Reading a nanobody's interface with ArcB

The starting design is a nanobody that sits against helices and neighboring loops of its target, the response regulatory domain of the Escherichia coli aerobic respiration control sensor protein ArcB. The structures here are modeled, so every effect on binding is a prediction rather than a measurement.

Target sequence: NVLLVEDIELNVIVARSVLEKLGNSVDVAMTGKAALEMFKPGEYDLVLLDIQLPDMTGLDISRELTKRYPREDLPPLVALTANVLKDKQEYLNAGMDDVLSKPLSVPALTAMIKKFW

Starting binder: EVQLVESGGGLVQPGGSLRLSCAASGFISSIDVMAWYRQAPGKGRELVAGITSDGLIFYADSVKGRFTISRDNAKNTLYLQMNSLRPEDTAVYYCAAVRFDYRSDRYKDHWGQGTLVTVSS

Folding the sequences together gives this model.
Amino acid sequence: NVLLVEDIELNVIVARSVLEKLGNSVDVAMTGKAALEMFKPGEYDLVLLDIQLPDMTGLDISRELTKRYPREDLPPLVALTANVLKDKQEYLNAGMDDVLSKPLSVPALTAMIKKFW
Amino acid sequence: EVQLVESGGGLVQPGGSLRLSCAASGFISSIDVMAWYRQAPGKGRELVAGITSDGLIFYADSVKGRFTISRDNAKNTLYLQMNSLRPEDTAVYYCAAVRFDYRSDRYKDHWGQGTLVTVSS
């Protein structure tokens, strides 16, 4: 089960379509606040976080989740960012497990999903 | 600077066919996803079909098997072939595109003005 945090409807549809084709169920949060309200330990196997959200950043979400829960209770937190190389250390410091580059491609998303399962 | 212009709408009888076109111009090399949406009178806008730059295609359940989305990259044109049309397909059809803007690190969506499809006896 995947929590997808993304505010652009077409991007949600693309990512959901790929994730479901690979056998995952997907819940969608379109704001950081919704993501924090929807997340519960043990309910999700992966969280995909778009960094640029209307109310906060994906980094803010990662920091809050790592503050609320022990790391062993959190699934992989994967950021979506335009500049993986430039931003990777900042994401890791915020508690992220990995980053994917934007624009998100179907092959890249597929490869990332297979990496964790 | 992406511009989207729809055409091909009109009046058609139930069971008929129409082909919608959406010509894209401007900064089109950065478009990641193109899609058709529709909005019936008094209803919200809903996705009909979409296609990614990688060729992934998706359809709303209500149109699967009847509508076909395609893209002509040489003409920068998105098409929607609509067969077996029903009165409930009556709506304004909008072309939409999402591109990634590297300057702002944000996706941006773009919309056409719409083309009316009326399915009526």

Numbering runs sequentially along each chain, not by an antibody scheme. The binder's Val33, Ala35, Leu47, Thr52, Phe58 and Val98 cover a hydrophobic helical patch formed by target Leu10, Ile13 and Val14. Its Asp32, Phe100 and Tyr107 gather around target Pro103, in a loop. Binder Tyr37 hydrogen-bonds to target Glu9, and binder Asp54 to the backbone of target Val106.

Each design mutates the binder, starting from the best design so far. Mutations carry forward only where stated.

Q: Would you expect Asp105 to Ser, in CDR3, to loosen the binder's hold?

A: Yes, the predicted hold loosens. Asp105 only grazes target Gln52, Ala82 and Lys102, and the mutant cannot be placed reliably, so the contacts leave the loss unexplained.

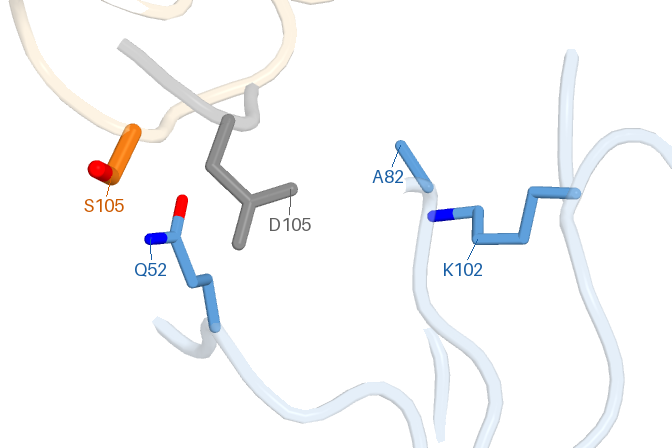
Asp105 to Ser, with the old side chain gray, the new one orange, and target Gln52, Ala82 and Lys102 blue. Throughout, dashed lines are the polar contacts of just the one model drawn; the description keeps to bonds found in a majority of the models.

Q: With Asp32 to Asn, Leu56 to Phe and Val98 to Arg, one in each CDR, does the binder become less sticky?

A: Yes, it is predicted to be less sticky. The original residues meet target Pro103, Val106, and Ile8 and Leu10, respectively; the mutant has no dependable placement. A long, charged arginine may suit those last two hydrophobic residues poorly, but its effect is not isolated.

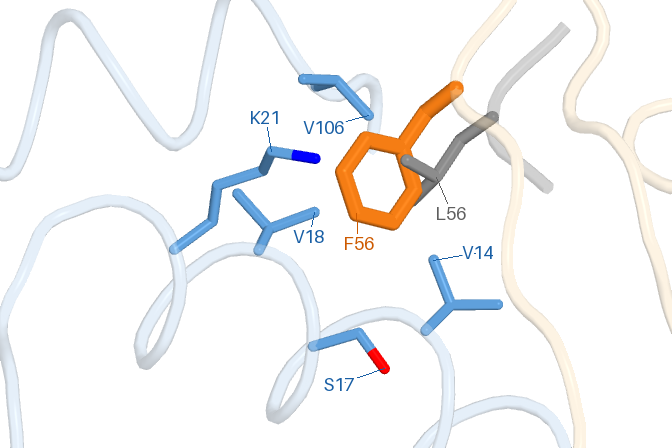
Leu56 to Phe beside target Val14, Ser17, Val18, Lys21 and Val106.

Q: What is the expected outcome of Tyr107 to Asp, in CDR3?

A: Probably diminished binding. Tyrosine lies against target Asn11, Lys102 and Pro103 and hydrogen-bonds to the Leu104 backbone. The new contacts are uncertain, but aspartate is presumably too short to span that surface.

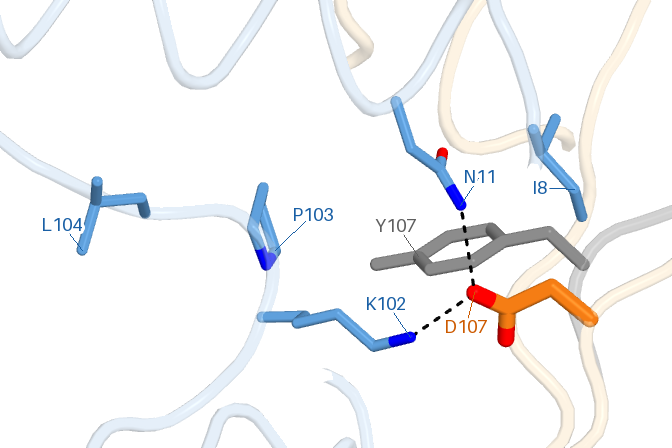
Tyr107 to Asp beside target Ile8, Asn11, Lys102, Pro103 and Leu104.

Q: Is Val98 to Gln with Asp105 to Ser a gain or a loss, in your view?

A: A predicted loss. Valine's contacts with target Ile8 and Leu10 give way to no clear arrangement. Ser105 already fares worse alone, so glutamine cannot be singled out.

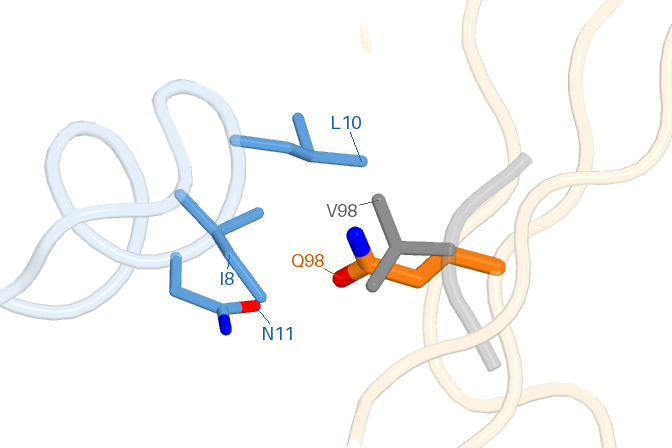
Val98 to Gln beside target Ile8, Leu10 and Asn11.

Q: Gain, loss or no change from Asp32 to Ile with Tyr107 to Thr?

A: Probably a loss, as modeled. Both original residues touch target Pro103, and where their replacements sit is unresolved. Losing the broad aromatic ring is a plausible cause.

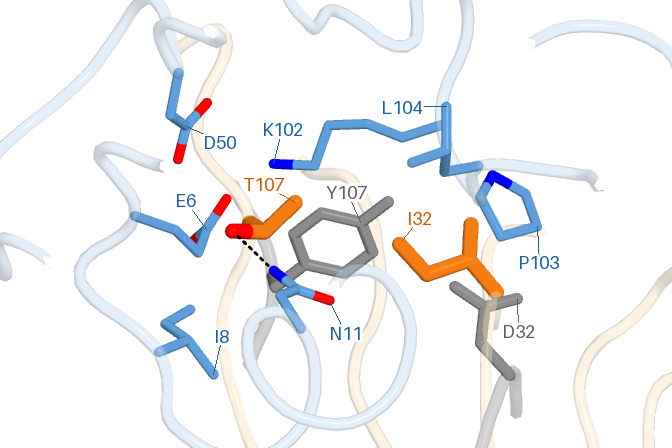
Tyr107 to Thr and Asp32 to Ile, with target residues including Asn11, Lys102 and Pro103.

Q: Does Val33 to Ile, in CDR1, retain less affinity than the best design so far?

A: No, predicted affinity is about the same. The larger side chain keeps target Leu10 and Val14 and also reaches Asn11. New salt bridges join binder Arg45 and Arg106 to target Glu9 and Asp7, yet more contacts bring no evident benefit.

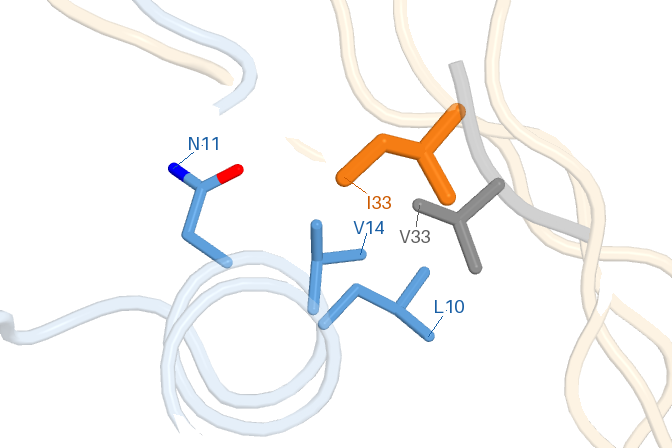
Val33 to Ile beside target Leu10, Asn11 and Val14.

Q: Would you expect Thr52 to Tyr in CDR2, with Phe100 to Leu in CDR3, to loosen the hold?

A: Yes, the computed hold loosens. Threonine rests on target Val14, and phenylalanine on target Ala82, Lys102 and Pro103. No convincing fit emerges afterward; tyrosine might crowd the helix, or leucine might cover the loops less well.

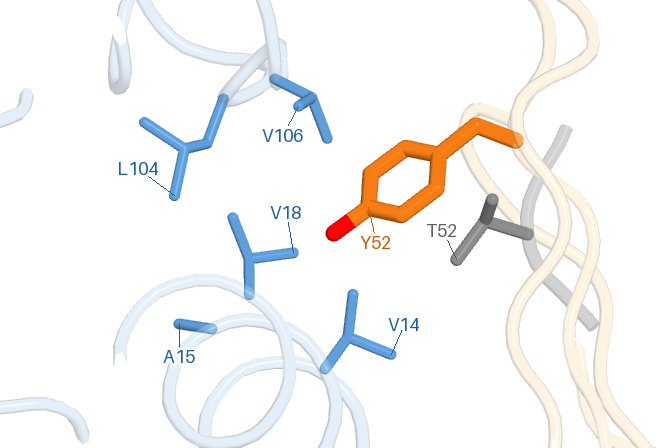
Thr52 to Tyr beside target Val14, Ala15, Val18, Leu104 and Val106.

Q: With Arg103 to Gly, in CDR3, does the binder become less sticky?

A: No, it is modeled as about equally sticky. Neither residue keeps a lasting contact with the target, which may explain the tolerance.

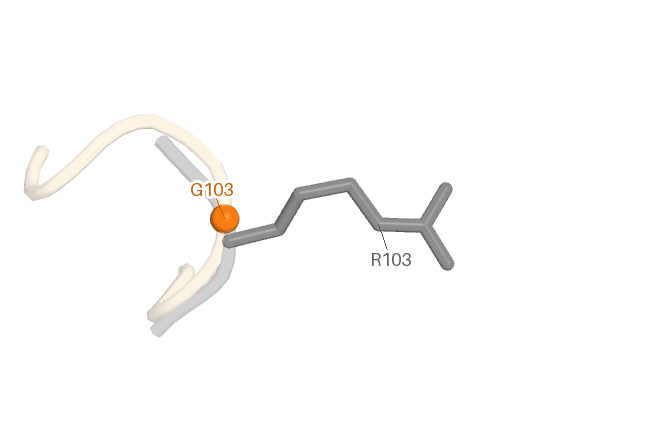
Arg103 to Gly, with no target residue close enough to draw.

Q: What is the expected outcome of Asp32 to Asn in CDR1, with Ser104 to Thr in CDR3?

A: Improved predicted binding, and both mutations carry forward. Asn32 keeps the contact with target Pro103 while shedding a charge. Thr104 brushes target Gln52, where serine had no steady partner, and binder Asp105 gains a backbone hydrogen bond to target Lys102. Either mutation could be responsible.

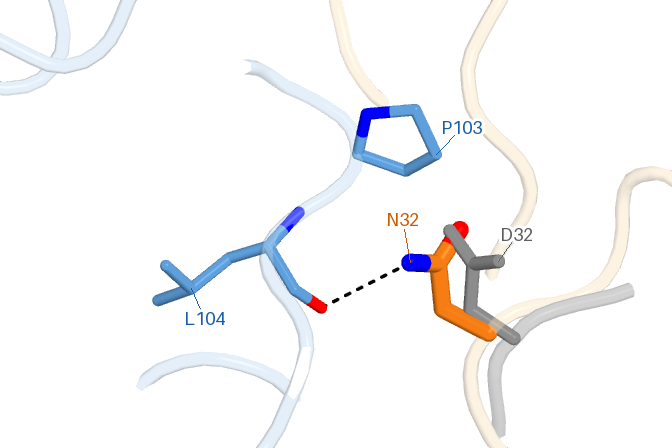
Asp32 to Asn beside target Pro103 and Leu104.

Q: Would you call Asn32 to Asp, Val98 to Leu and Asp105 to Ser together a gain or a loss?

A: A computed loss. The binder shifts: its residue 32 leaves target Pro103, and Leu98 keeps target Leu10 but not Ile8. Residue 105 trades its contacts with target Gln52 and Lys102, including a salt bridge, for a backbone hydrogen bond to target Asn11. Binder Val33 and Ala35 also leave target Leu10, suggesting poorer coverage of the hydrophobic patch.

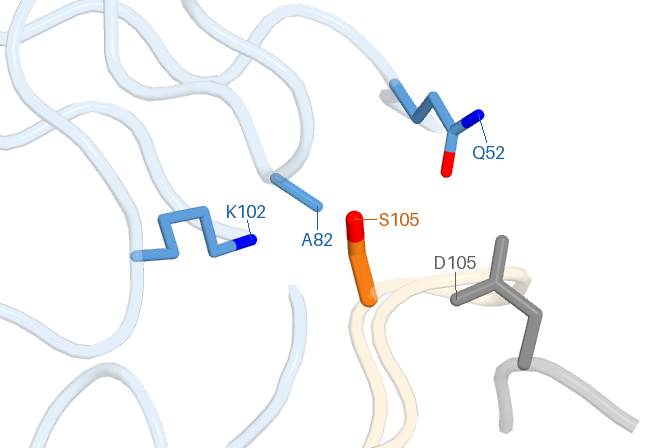
Asp105 to Ser, with the old binder laid onto the new pose, beside target Gln52, Ala82 and Lys102.

Q: Gain, loss or no change from Leu56 to Phe, Val98 to Gln and Asp105 to Ser?

A: A predicted gain, and all three carry forward. Where leucine met only target Val106, the larger Phe56 ring also covers target Ser17, Val18 and Lys21. Gln98 gives up target Ile8, keeps Leu10 and hydrogen-bonds to Asn11, while Ser105 loses the salt bridge to target Lys102.

The Gln98 and Ser105 pair fared worse on the starting design, so context seems to matter: Phe56, the inherited Asn32 and Thr104, or their combination may make the difference.

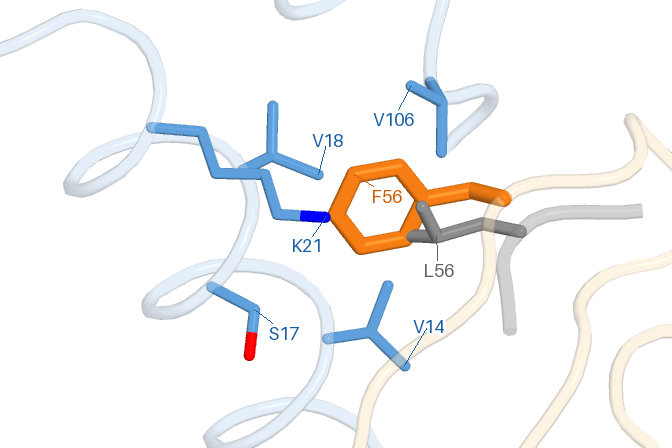
Leu56 to Phe beside target Val14, Ser17, Val18, Lys21 and Val106.

Q: Does Arg99 to Ser, in CDR3, retain less affinity than the best design so far?

A: No, expected affinity is about the same. Although both its neighbors in the chain engage the target, residue 99 makes no persistent contact in either form.

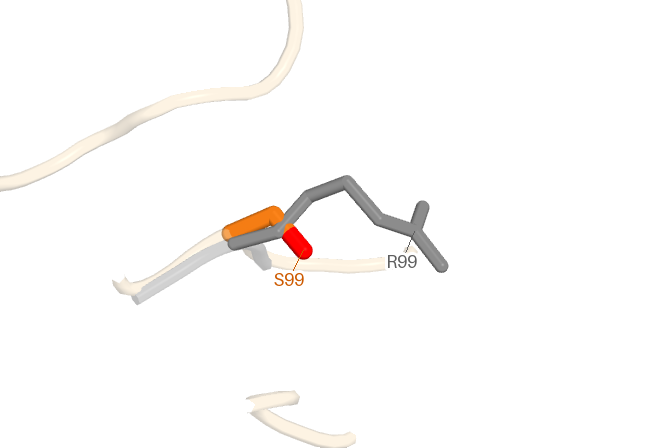
Arg99 to Ser, with no target residue near enough to show.

Q: Would you expect Phe58 to Leu, in CDR2, to loosen the hold?

A: Yes, the modeled hold loosens. Phenylalanine spans target Leu10, Ile13 and Val14, whereas leucine misses Leu10, and binder Phe56 loses target Lys21. Contacts gained elsewhere do not compensate, suggesting that this position needs reach as well as hydrophobicity.

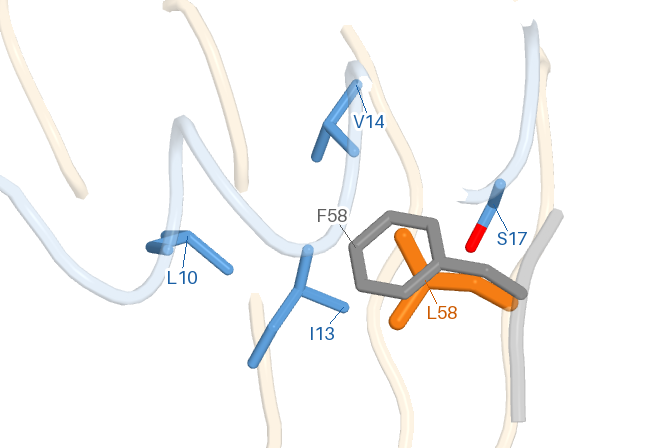
Phe58 to Leu beside target Leu10, Ile13, Val14 and Ser17.

Q: With Phe58 to Pro and Tyr107 to Glu, does the binder become less sticky?

A: Yes, far less sticky by prediction. One ring covered the target's helical patch, and the other target Ile8, Asn11, Lys102 and Pro103. The mutant has no trustworthy placement, perhaps because both supports go at once.

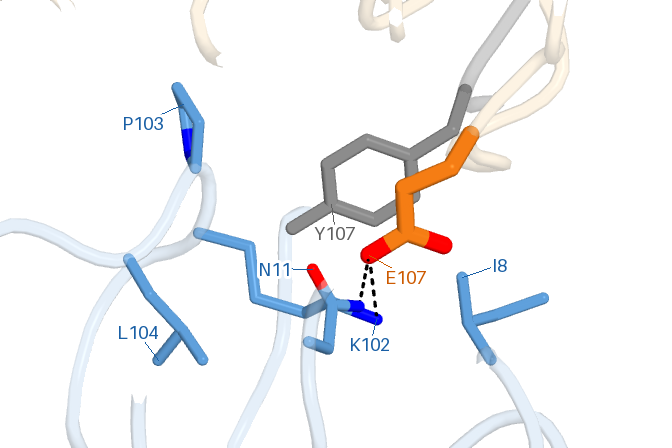
Tyr107 to Glu beside target Ile8, Asn11, Lys102, Pro103 and Leu104.

Q: What is the expected outcome of Val33 to Tyr, Phe56 to Ser and Phe100 to Asp?

A: Greatly diminished predicted binding. Small polar groups replace the rings lying on target Val18 and Pro103, among others, while a bulky ring replaces the valine at target Leu10. Lost packing and crowding are both plausible, but the new arrangement is too uncertain to tell.

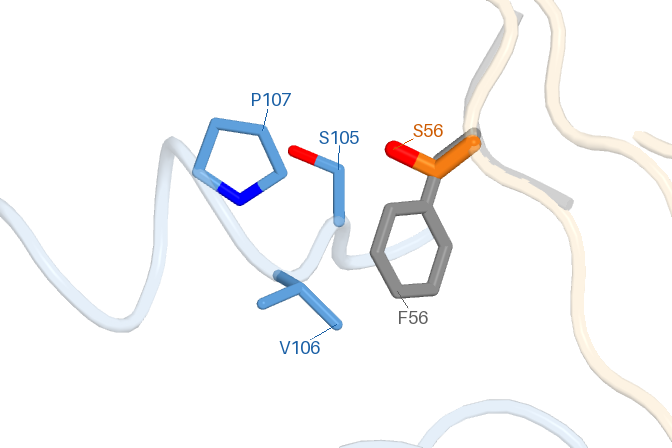
Phe56 to Ser, with the old binder laid onto the new pose, beside target Ser105, Val106 and Pro107.

Q: Is Asp109 to Leu, in CDR3, a gain or a loss, in your view?

A: A slight predicted gain, which carries forward. Aspartate has no stable target contact, while leucine just reaches target Leu10. A nonpolar group may be a better neighbor for that hydrophobic patch.

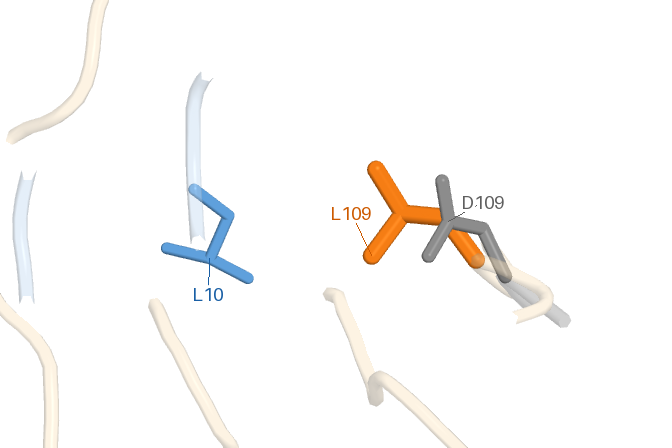
Asp109 to Leu beside target Leu10.

Q: Gain, loss or no change from Asn32 to Ile with Tyr107 to Ser?

A: A large computed loss. Ile32 still meets target Pro103, but Ser107 loses it and only skims target Ile8, Asn11 and Lys102. Binder Asp54 and Phe56 also let go of target Val106. The missing ring is the likelier cause, though this design does not separate the mutations.

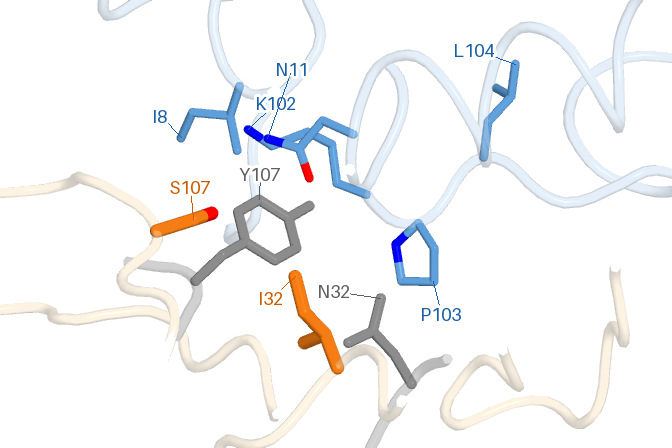
Tyr107 to Ser and Asn32 to Ile beside target Ile8, Asn11, Lys102, Pro103 and Leu104.

The best design overall combines Asp32 to Asn, Leu56 to Phe, Val98 to Gln, Ser104 to Thr, Asp105 to Ser and Asp109 to Leu. It is predicted to bind far better than the start, with moderate confidence in its modeled interface.

Final binder: EVQLVESGGGLVQPGGSLRLSCAASGFISSINVMAWYRQAPGKGRELVAGITSDGFIFYADSVKGRFTISRDNAKNTLYLQMNSLRPEDTAVYYCAAQRFDYRTSRYKLHWGQGTLVTVSS

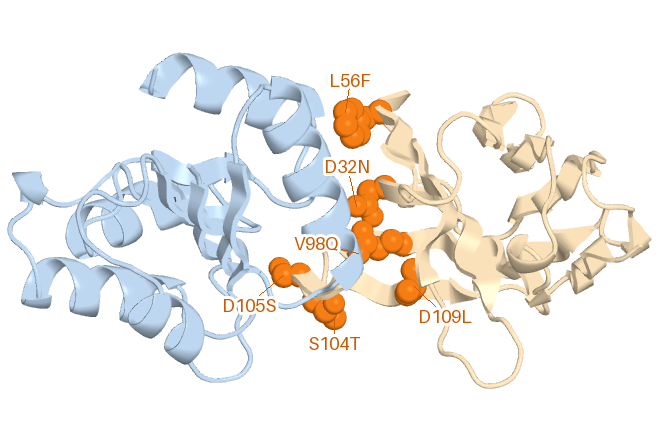
The final complex, with the target pale blue, the binder pale orange and the side chains that differ from the start as orange spheres.

For this target, the predictions favor a binder with broad aromatic side chains: Phe58 across target Leu10, Ile13 and Val14; Phe56 over target Ser17, Val18, Lys21 and Val106; and Phe100 and Tyr107 against target Lys102 and Pro103. Single mutations support the rings at 58 and, less firmly, 107, while the evidence for 56 and 100 comes from combinations.

Around those rings, the favored binder has polar partners: Asn32 beside target Pro103, Gln98 hydrogen-bonding to target Asn11, and Asp54 to the backbone of target Val106. Binder position 33 accepts valine or isoleucine, 109 slightly prefers leucine to aspartate, and 99 and 103 tolerate losing arginine. The predictions argue against shrinking the interface rings or replacing them with charged groups and, more tentatively, against tyrosine at 33 or 52 and arginine at 98.